# Editing a minibinder against a DUF2059 domain-containing protein

The target, a DUF2059 domain-containing protein from the Rhizobium/Agrobacterium group (possibly one domain of it): MLIKTVRKMFSRKTAGAAMIGFMANSAVAGPVETAFFNATVQYVALKRGSVECGKPDGEHIAYKQRVLGMLGRLPNANLIVADREMERAFEREVTKYNPTCSDALLARYQSTLASGVEQSMGALTEAVLKELYR

The starting minibinder, 88 residues long: NSSLFSEESETPEGPAAFDFMVDFQEAKVFLKDLIATSGDKPEIQAAAKAFLKTLNELEKKYKNVALLEIAFDEALEAYLEKLEEIES

Backbone model:
């Protein structure tokens, strides 16, 4: 059911309540971070396709290398943190759902290959280049 | 020039802000897919289009992650109410 799916996506009851009290004053997501968060969603879709549906591992591996390669152009980017957070996002997603190949996951994987990867890399590239030359 | 990728952003608050921002982008991706696949359910599609439009507006309006999360939660509850109307 759609309502149940939407509620499950945003189940943050225990951790969210505690963390909201401390986040209000410091965290600002700039354009590079925002583009990276979107790229992370695409990465998770590709990796779930591999792990849950048997799709080739090369797609998510190559994509992560592209993302980290672009971030690495920035002198202050911590690529160890970026790599860790991409993997942690995958682990969070697996924890939310029983890891089962579904038609919805296959459609998400194919949409990511068809357009999500190139759109996310375009946004990340633009954000990184703008930061480099501002 | 503070960044969520720097060692300075490894406070207890950093992972939760990171997690929320990934969830925010996941919501946009989910809604785009729902719009693309719900042509035979016009009320579902219209609600998804409206919610996605709202999320894009909130992203432009709120650069502070905690404020964005509060606004997102309000918009999410409105969307869920709309879905309940559609299904009842």
């Amino acid at each position: 059911m759609l309502i149940k799916t939407v509620r499950k996506m945003f189940s943050r009851k225990t951790a969210g309540a505690a963390m909201i009290g401390f986040m209000a004053n410091s965290a600002v997501a700039g354009p590079v971070e925002t583009a990276f968060f979107n790229a992370t969603v695409q990465y998770v879709a590709l990796k779930r396709g591999s792990v849950e549906c048997g799709k080739p591992d090369g797609e998510h591996i190559a994509y992560k290398q592209r993302v980290l390669g672009m971030l690495g152009r920035l002198p202050n980017a911590n690529l160890i943190v970026a790599d860790r957070e991409m993997e942690r996002a995958f682990e969070r997603e697996v924890t939310k759902y029983n890891p089962t190949c579904s038609d919805a996951l296959l459609a998400r994987y194919q949409s990511t290959l068809a357009s999500g990867v190139e759109q996310s890399m375009g946004a990340l590239t633009e954000a990184v280049l703008k930061e480099l030359y501002r | 020039n503070s960044s969520l990728f720097s060692e300075e952003s490894e406070t207890p608050e950093g992972p939760a802000a990171f997690d929320f921002m990934v969830d925010f982008q996941e919501a946009k991706v989910f809604l785009k897919d729902l719009i693309a696949t719900s042509g035979d359910k016009p009320e579902i599609q219209a609600a998804a289009k409206a919610f996605l439009k709202t999320l894009n507006e909130l992203e432009k309006k709120y650069k502070n992650v905690a404020l964005l999360e509060i606004a997102f939660d309000e918009a999410l509850e409105a969307y869920l109410e709309k879905l309940e109307e559609i299904e009842s």

The site was mostly helical. The binder's N-terminal loop and helix 1 covered target Phe36 and Phe37, while helices 1 and 3 met a hydrophobic strip of target Leu2, Ile3, Val6, Met9 and Phe10. Around these patches, binder carboxylates paired with target arginines, including Arg7, Arg88, Arg92 and Arg108.

All structures and effects on binding were computed rather than measured. Each variant was compared with its parent, the best design up to that point.

## L80E

The interaction between the target and the L80E variant was predicted to be essentially unaffected. Binder Leu80, in helix 3, had rested against target Val6 and Arg7, whereas glutamate only grazed these and Ile3. Elsewhere, binder Phe72 left target Phe10, but binder Glu26 paired with target Lys96 and binder Glu87 hydrogen-bonded to the target Leu2 backbone. Gains and losses may have cancelled, and the starting design remained the parent.

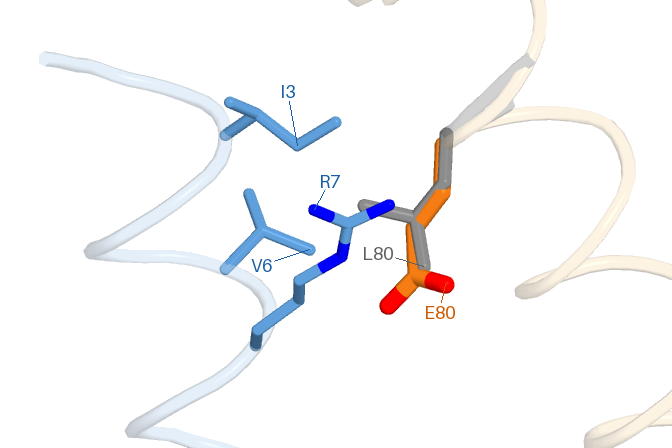
L80E, with the old side chain in gray, the new one in orange, and target Ile3, Val6 and Arg7 in blue. The close-ups each come from a single predicted structure, whose polar contacts are dashed; the text follows the consensus of the predictions, so the two can differ.

## D33E+E59S

In the D33E+E59S variant, predicted recognition of the target was far poorer than in the parent. Binder Asp33 in helix 1 had formed a salt bridge with target Arg108, while Glu59 in helix 2 only brushed target Thr34. The variant could not be placed reliably on the target. The longer acid may have spoiled the bridge geometry, but neither edit was tested alone, and both were dropped.

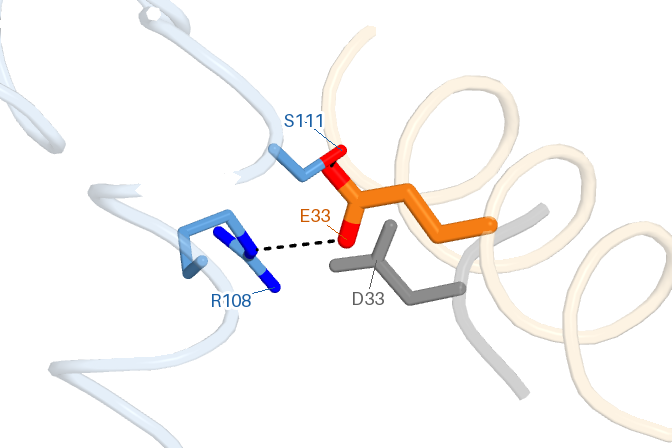
D33E beside target Arg108 and Ser111.

## L80R

The L80R variant was computed to be a much weaker binder than the parent. Leucine's contacts with target Val6 and Arg7 gave way to a complex too uncertain to interpret. Since glutamate was tolerated here, losing leucine seems an insufficient explanation. A long, positive side chain beside target Arg7 was the likelier problem.

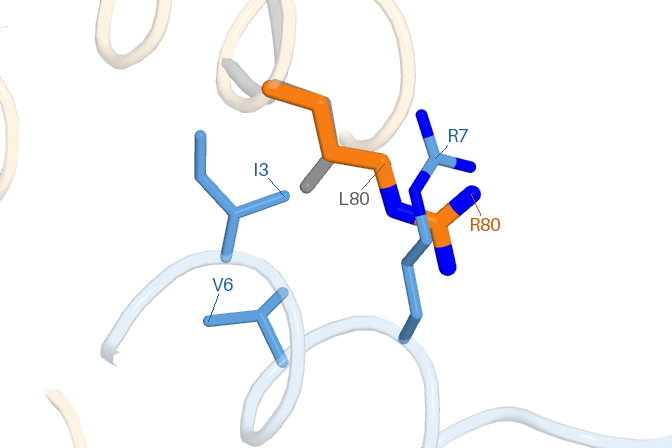
L80R laid onto the parent's pose, near target Ile3, Val6 and Arg7.

## A27Y

The A27Y variant's predicted affinity for the target decreased sharply. Binder Ala27 in helix 1 had sat directly against target Phe10, and with tyrosine no dependable binding mode emerged. A space that suited a methyl group plausibly could not take a large, rigid ring.

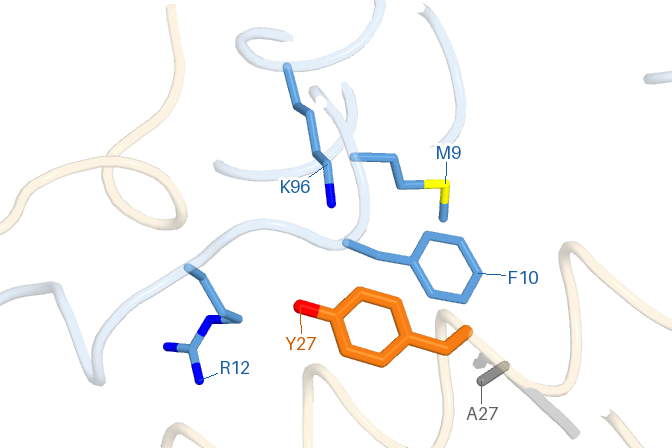
A27Y among target Met9, Phe10, Arg12 and Lys96.

## E26R

E26R was flagged by the prediction as probably far looser than the parent. Binder Glu26 in helix 1 had lain against target Met9 and Val41, close to the like charge of target Glu93. Reversing the charge could in principle have relieved that repulsion, yet it produced no credible complex. Arginine's bulk, or nearby target Lys96, may have outweighed any benefit.

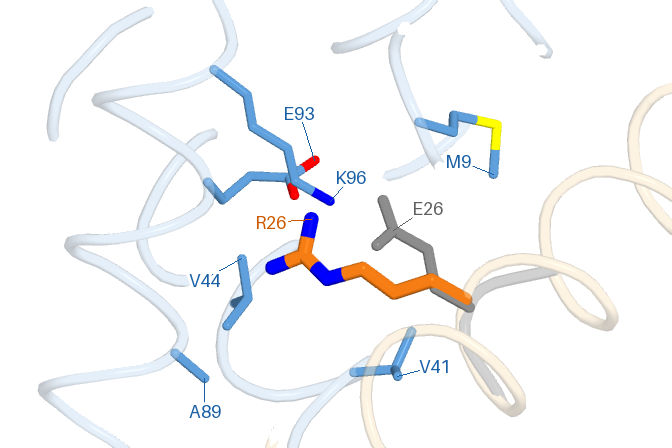
E26R overlaid on the parent's pose, with target Met9, Val41, Glu93 and Lys96.

## A17L

The A17L variant, modelled in complex with the target, was seemingly no different as a binder. Alanine and leucine at this helix 1 position both only skimmed target Ala27. The extra hydrophobic surface apparently found little to cover, and the edit was not kept.

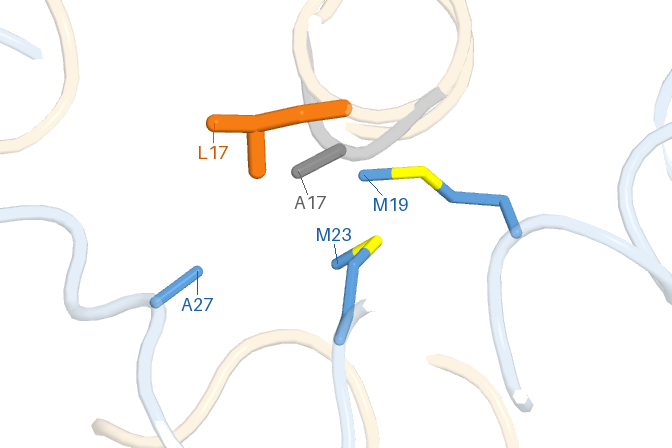
A17L near target Met19, Met23 and Ala27.

## L4F+E7L

The modelled interaction between the target and the L4F+E7L variant suffered badly. In the binder's N-terminal loop, Leu4 had nestled against target Glu33 and Phe37, while Glu7 hardly reached target Asn78. There was no trustworthy structure from which to read new contacts, so the cause could have been the larger ring, the loss of a loop charge, or their combination.

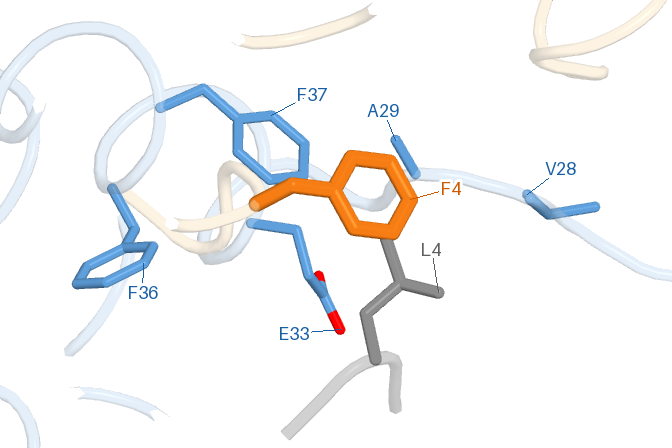
L4F superimposed on the parent's pose, with target Ala29, Glu33, Phe36 and Phe37.

## E84H

In the E84H variant, computed recognition of the target was poorer than in the parent. Binder Glu84 in helix 3 had touched target Ile3 and formed a salt bridge with Arg7. Histidine, usually neutral, kept only the Ile3 contact, so the missing bridge probably explains the decline. Farther away, binder Val65 lost its packing against target Ala27, and binder Glu7 gained a hydrogen bond to target Asn78.

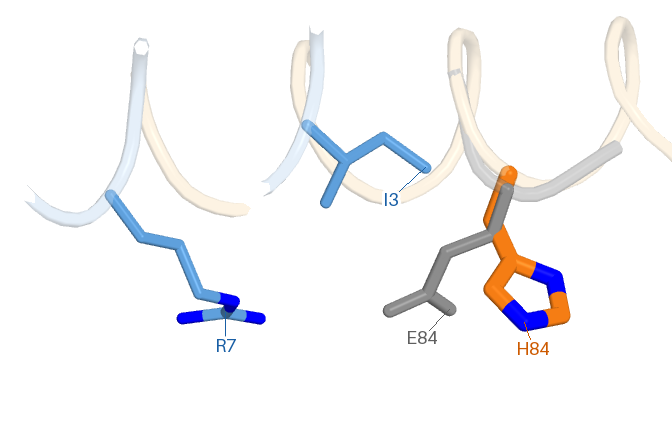
E84H next to target Ile3 and Arg7.

## A16I+E87R

The A16I+E87R variant was predicted to be a far weaker binder than the parent. Binder Ala16 in helix 1 had made no consistent target contact, and Glu87 in helix 3 had leaned on target Ile3. The variant's placement was unresolved, and the old contacts do not explain why or single out either edit.

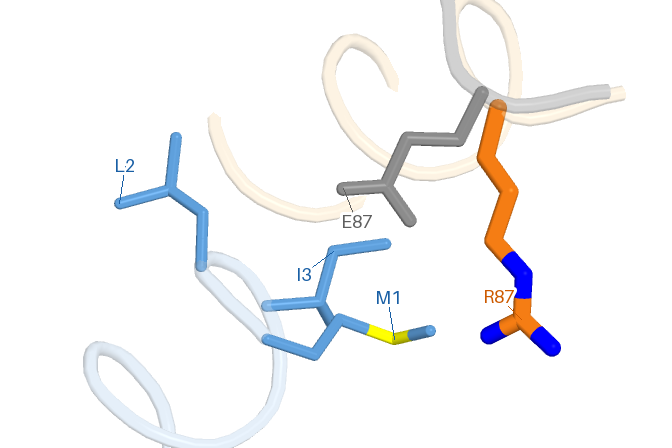
E87R laid onto the parent's pose, by target Met1, Leu2 and Ile3.

## L34Y+L76P

The L34Y+L76P variant's expected affinity for the target decreased. Like the leucines they replaced, binder Tyr34 in helix 1 met target Leu2, and Pro76 in helix 3 met target Phe10. Other contacts shifted: binder Val29 left target Arg108, while binder Asp23, Phe30 and Asp33 picked up target Arg12, Thr5 and Ser111, respectively. Proline interrupts helical hydrogen bonding and is the natural suspect, though tyrosine may also have contributed.

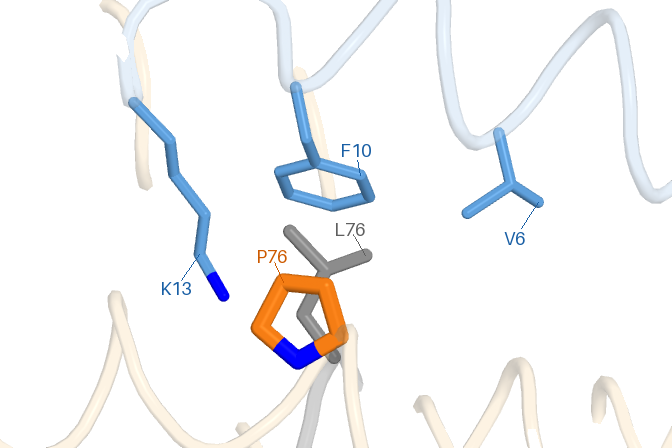
L76P with target Val6, Phe10 and Lys13.

## Q25L+Y79W

Q25L+Y79W came out of the computation as probably much looser than the parent. Binder Gln25 in helix 1 had contacted target Phe37 and hydrogen-bonded to Asn38, and Tyr79 in helix 3 had covered target Val6. No convincing arrangement was found for the variant. Leucine cannot make that hydrogen bond and tryptophan needs more room, so either could have been responsible.

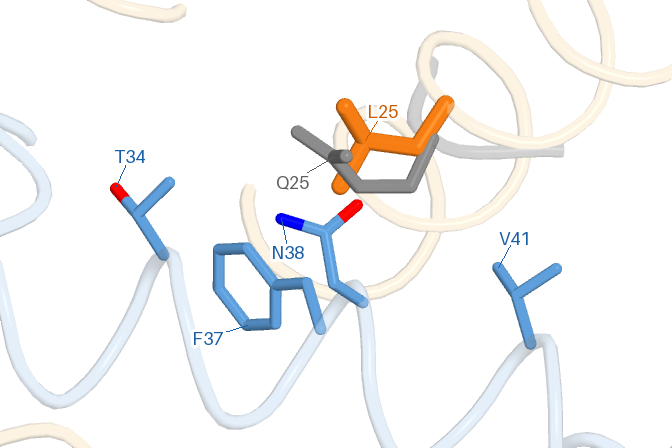
Q25L facing target Thr34, Phe37, Asn38 and Val41.

## D19E

Modelled with the target, the D19E variant was seemingly a weaker binder. Binder Asp19 in helix 1 had bridged to both target Arg88 and Arg92, despite lying near target Glu85. Glutamate lost both salt bridges and was left with packing and a backbone hydrogen bond at Arg92. Binder Pro15 also lost its backbone hydrogen bond to target Arg88, although binder Phe5 reached target Leu71. The arginine pair apparently suited the shorter acid.

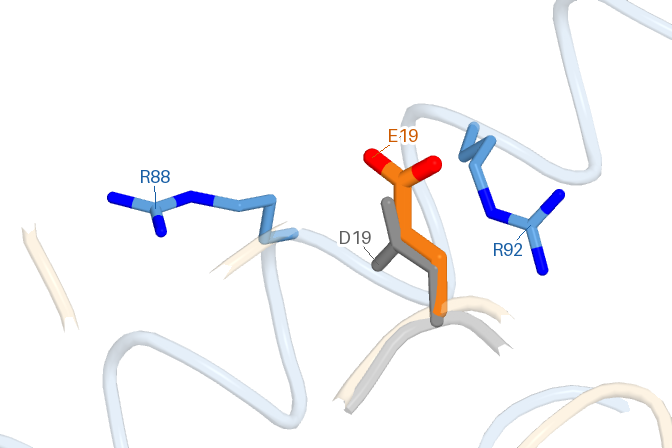
D19E alongside target Arg88 and Arg92.

## P15L

The interaction between the target and the P15L variant was predicted to benefit. Binder Pro15, near the start of helix 1, had offered target Arg88 only a backbone hydrogen bond. Leucine kept that bond and also packed against the arginine, while binder Leu4 gained contact with target Ala29. Arginine's aliphatic stem can partner a hydrophobic side chain, which may explain the gain. This variant became the parent.

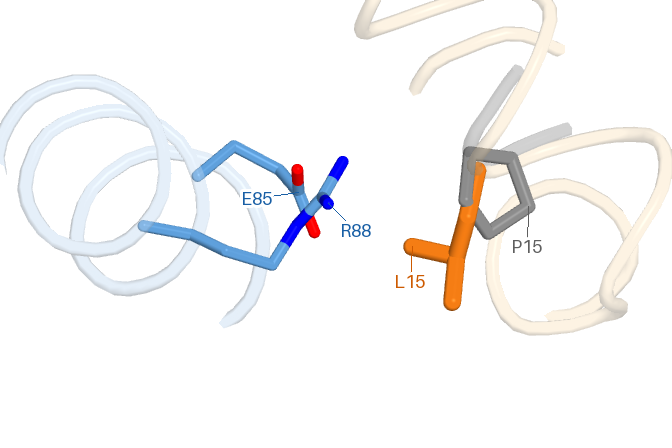
P15L near target Glu85 and Arg88.

## A27I

In the A27I variant, predicted recognition of the target was about equal to that of the new parent. Alanine had touched target Phe10, and isoleucine reached Met9 too. Binder Asp23 gained contact with target Phe10 and binder Asp73 paired with target Lys13, but binder Tyr79 left target Val6. Taken with A27Y, this suggests room for moderate aliphatic bulk without any net reward. Alanine stayed.

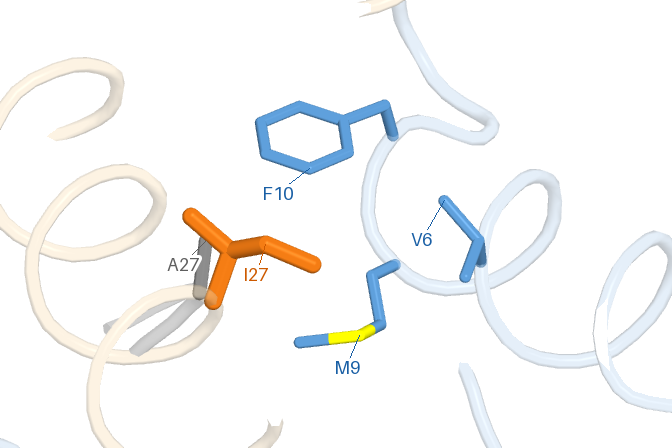
A27I with target Val6, Met9 and Phe10.

## L4F+L80E

The L4F+L80E variant was computed to be a stronger binder than the parent. Binder Phe4 kept leucine's contacts with target Ala29, Glu33 and Phe37 and added Ala27. Binder Glu80 traded leucine's packing against target Val6 and Arg7 for an Ile3 contact and a salt bridge to Arg7.

The loop also gained contacts. Binder Phe5 exchanged target Ala82 for Ala77 and made a backbone hydrogen bond with Asn78, and binder Ser9 hydrogen-bonded to target Glu85. Binder Asp19 was no longer close to that glutamate, while binder Leu15 lost its hydrogen bond to target Arg88.

L80E alone had been neutral, which hints that Phe4 helped and that E7L caused the earlier loop variant's trouble. Those variants lacked P15L, however, so the credit cannot be assigned cleanly. Both edits were carried forward.

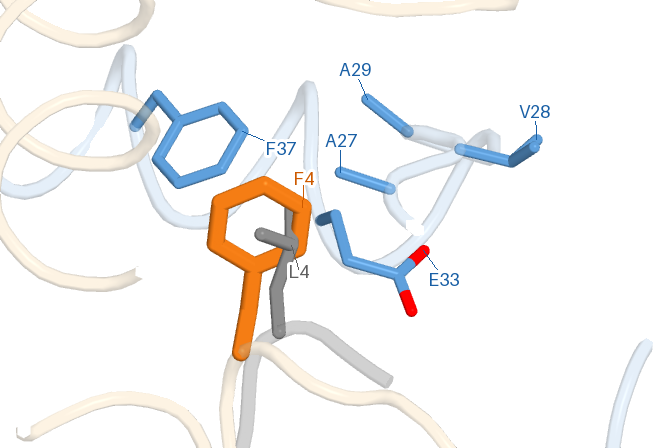
L4F among target Ala27, Val28, Ala29, Glu33 and Phe37.

## K82R

The K82R variant's predicted affinity for the target was roughly maintained. Neither lysine nor arginine at this helix 3 position held a target contact. Binder Glu69 and Asp73 gained salt bridges to target Arg12, binder Ala66 met target Phe22, and binder Ser2 lost its packing against target Glu33, with no evident net effect. The edit was not kept.

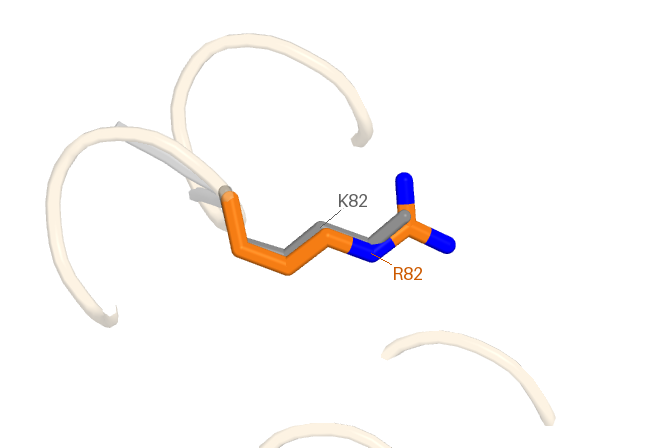
K82R, with no target residue close enough to be drawn.

## The resulting design

The best design overall carried L4F+P15L+L80E. It was predicted to bind far better than the starting design, with a confidently modelled interface.

Its sequence: NSSFFSEESETPEGLAAFDFMVDFQEAKVFLKDLIATSGDKPEIQAAAKAFLKTLNELEKKYKNVALLEIAFDEALEAYEEKLEEIES

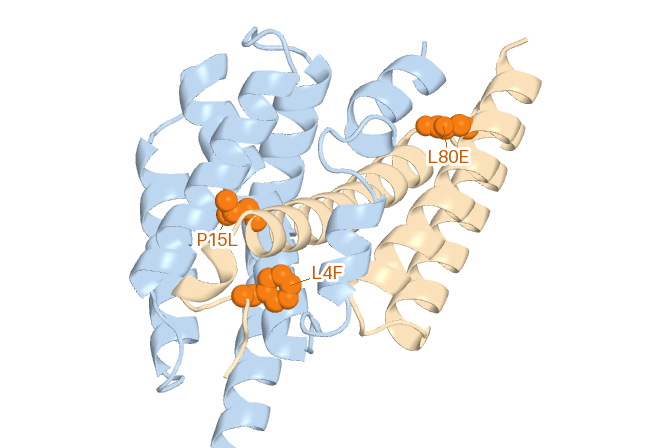
The whole final complex, with the target in pale blue, the binder in pale orange, and the L4F, P15L and L80E side chains as orange spheres.

## What this target wants from a binder

The predictions favored hydrophobic cover over two patches. Binder Phe4, Phe5, Phe18 and Met21, together with polar Gln25, surrounded target Phe36 and Phe37. Binder Ala27, Phe30, Leu34, Leu76, Tyr79 and Leu83 covered the strip from target Leu2 to Phe10. Several of these were never edited, so their roles rest on modelled contacts alone. Leucine was preferred to proline at binder position 15, against target Arg88.

Around the patches, the predictions favored acids facing target arginines: binder Asp19 for Arg88 and Arg92, Glu84 and optionally Glu80 for Arg7, and probably Asp33 for Arg108. At position 19, length mattered even with the charge preserved.

They disfavored arginine at binder positions 26 and 80, histidine at 84, and tyrosine at 27, where alanine or isoleucine fitted. Proline within helix 3, leucine at 7 and loss of the Gln25 amide also looked risky, although each was seen only alongside another edit.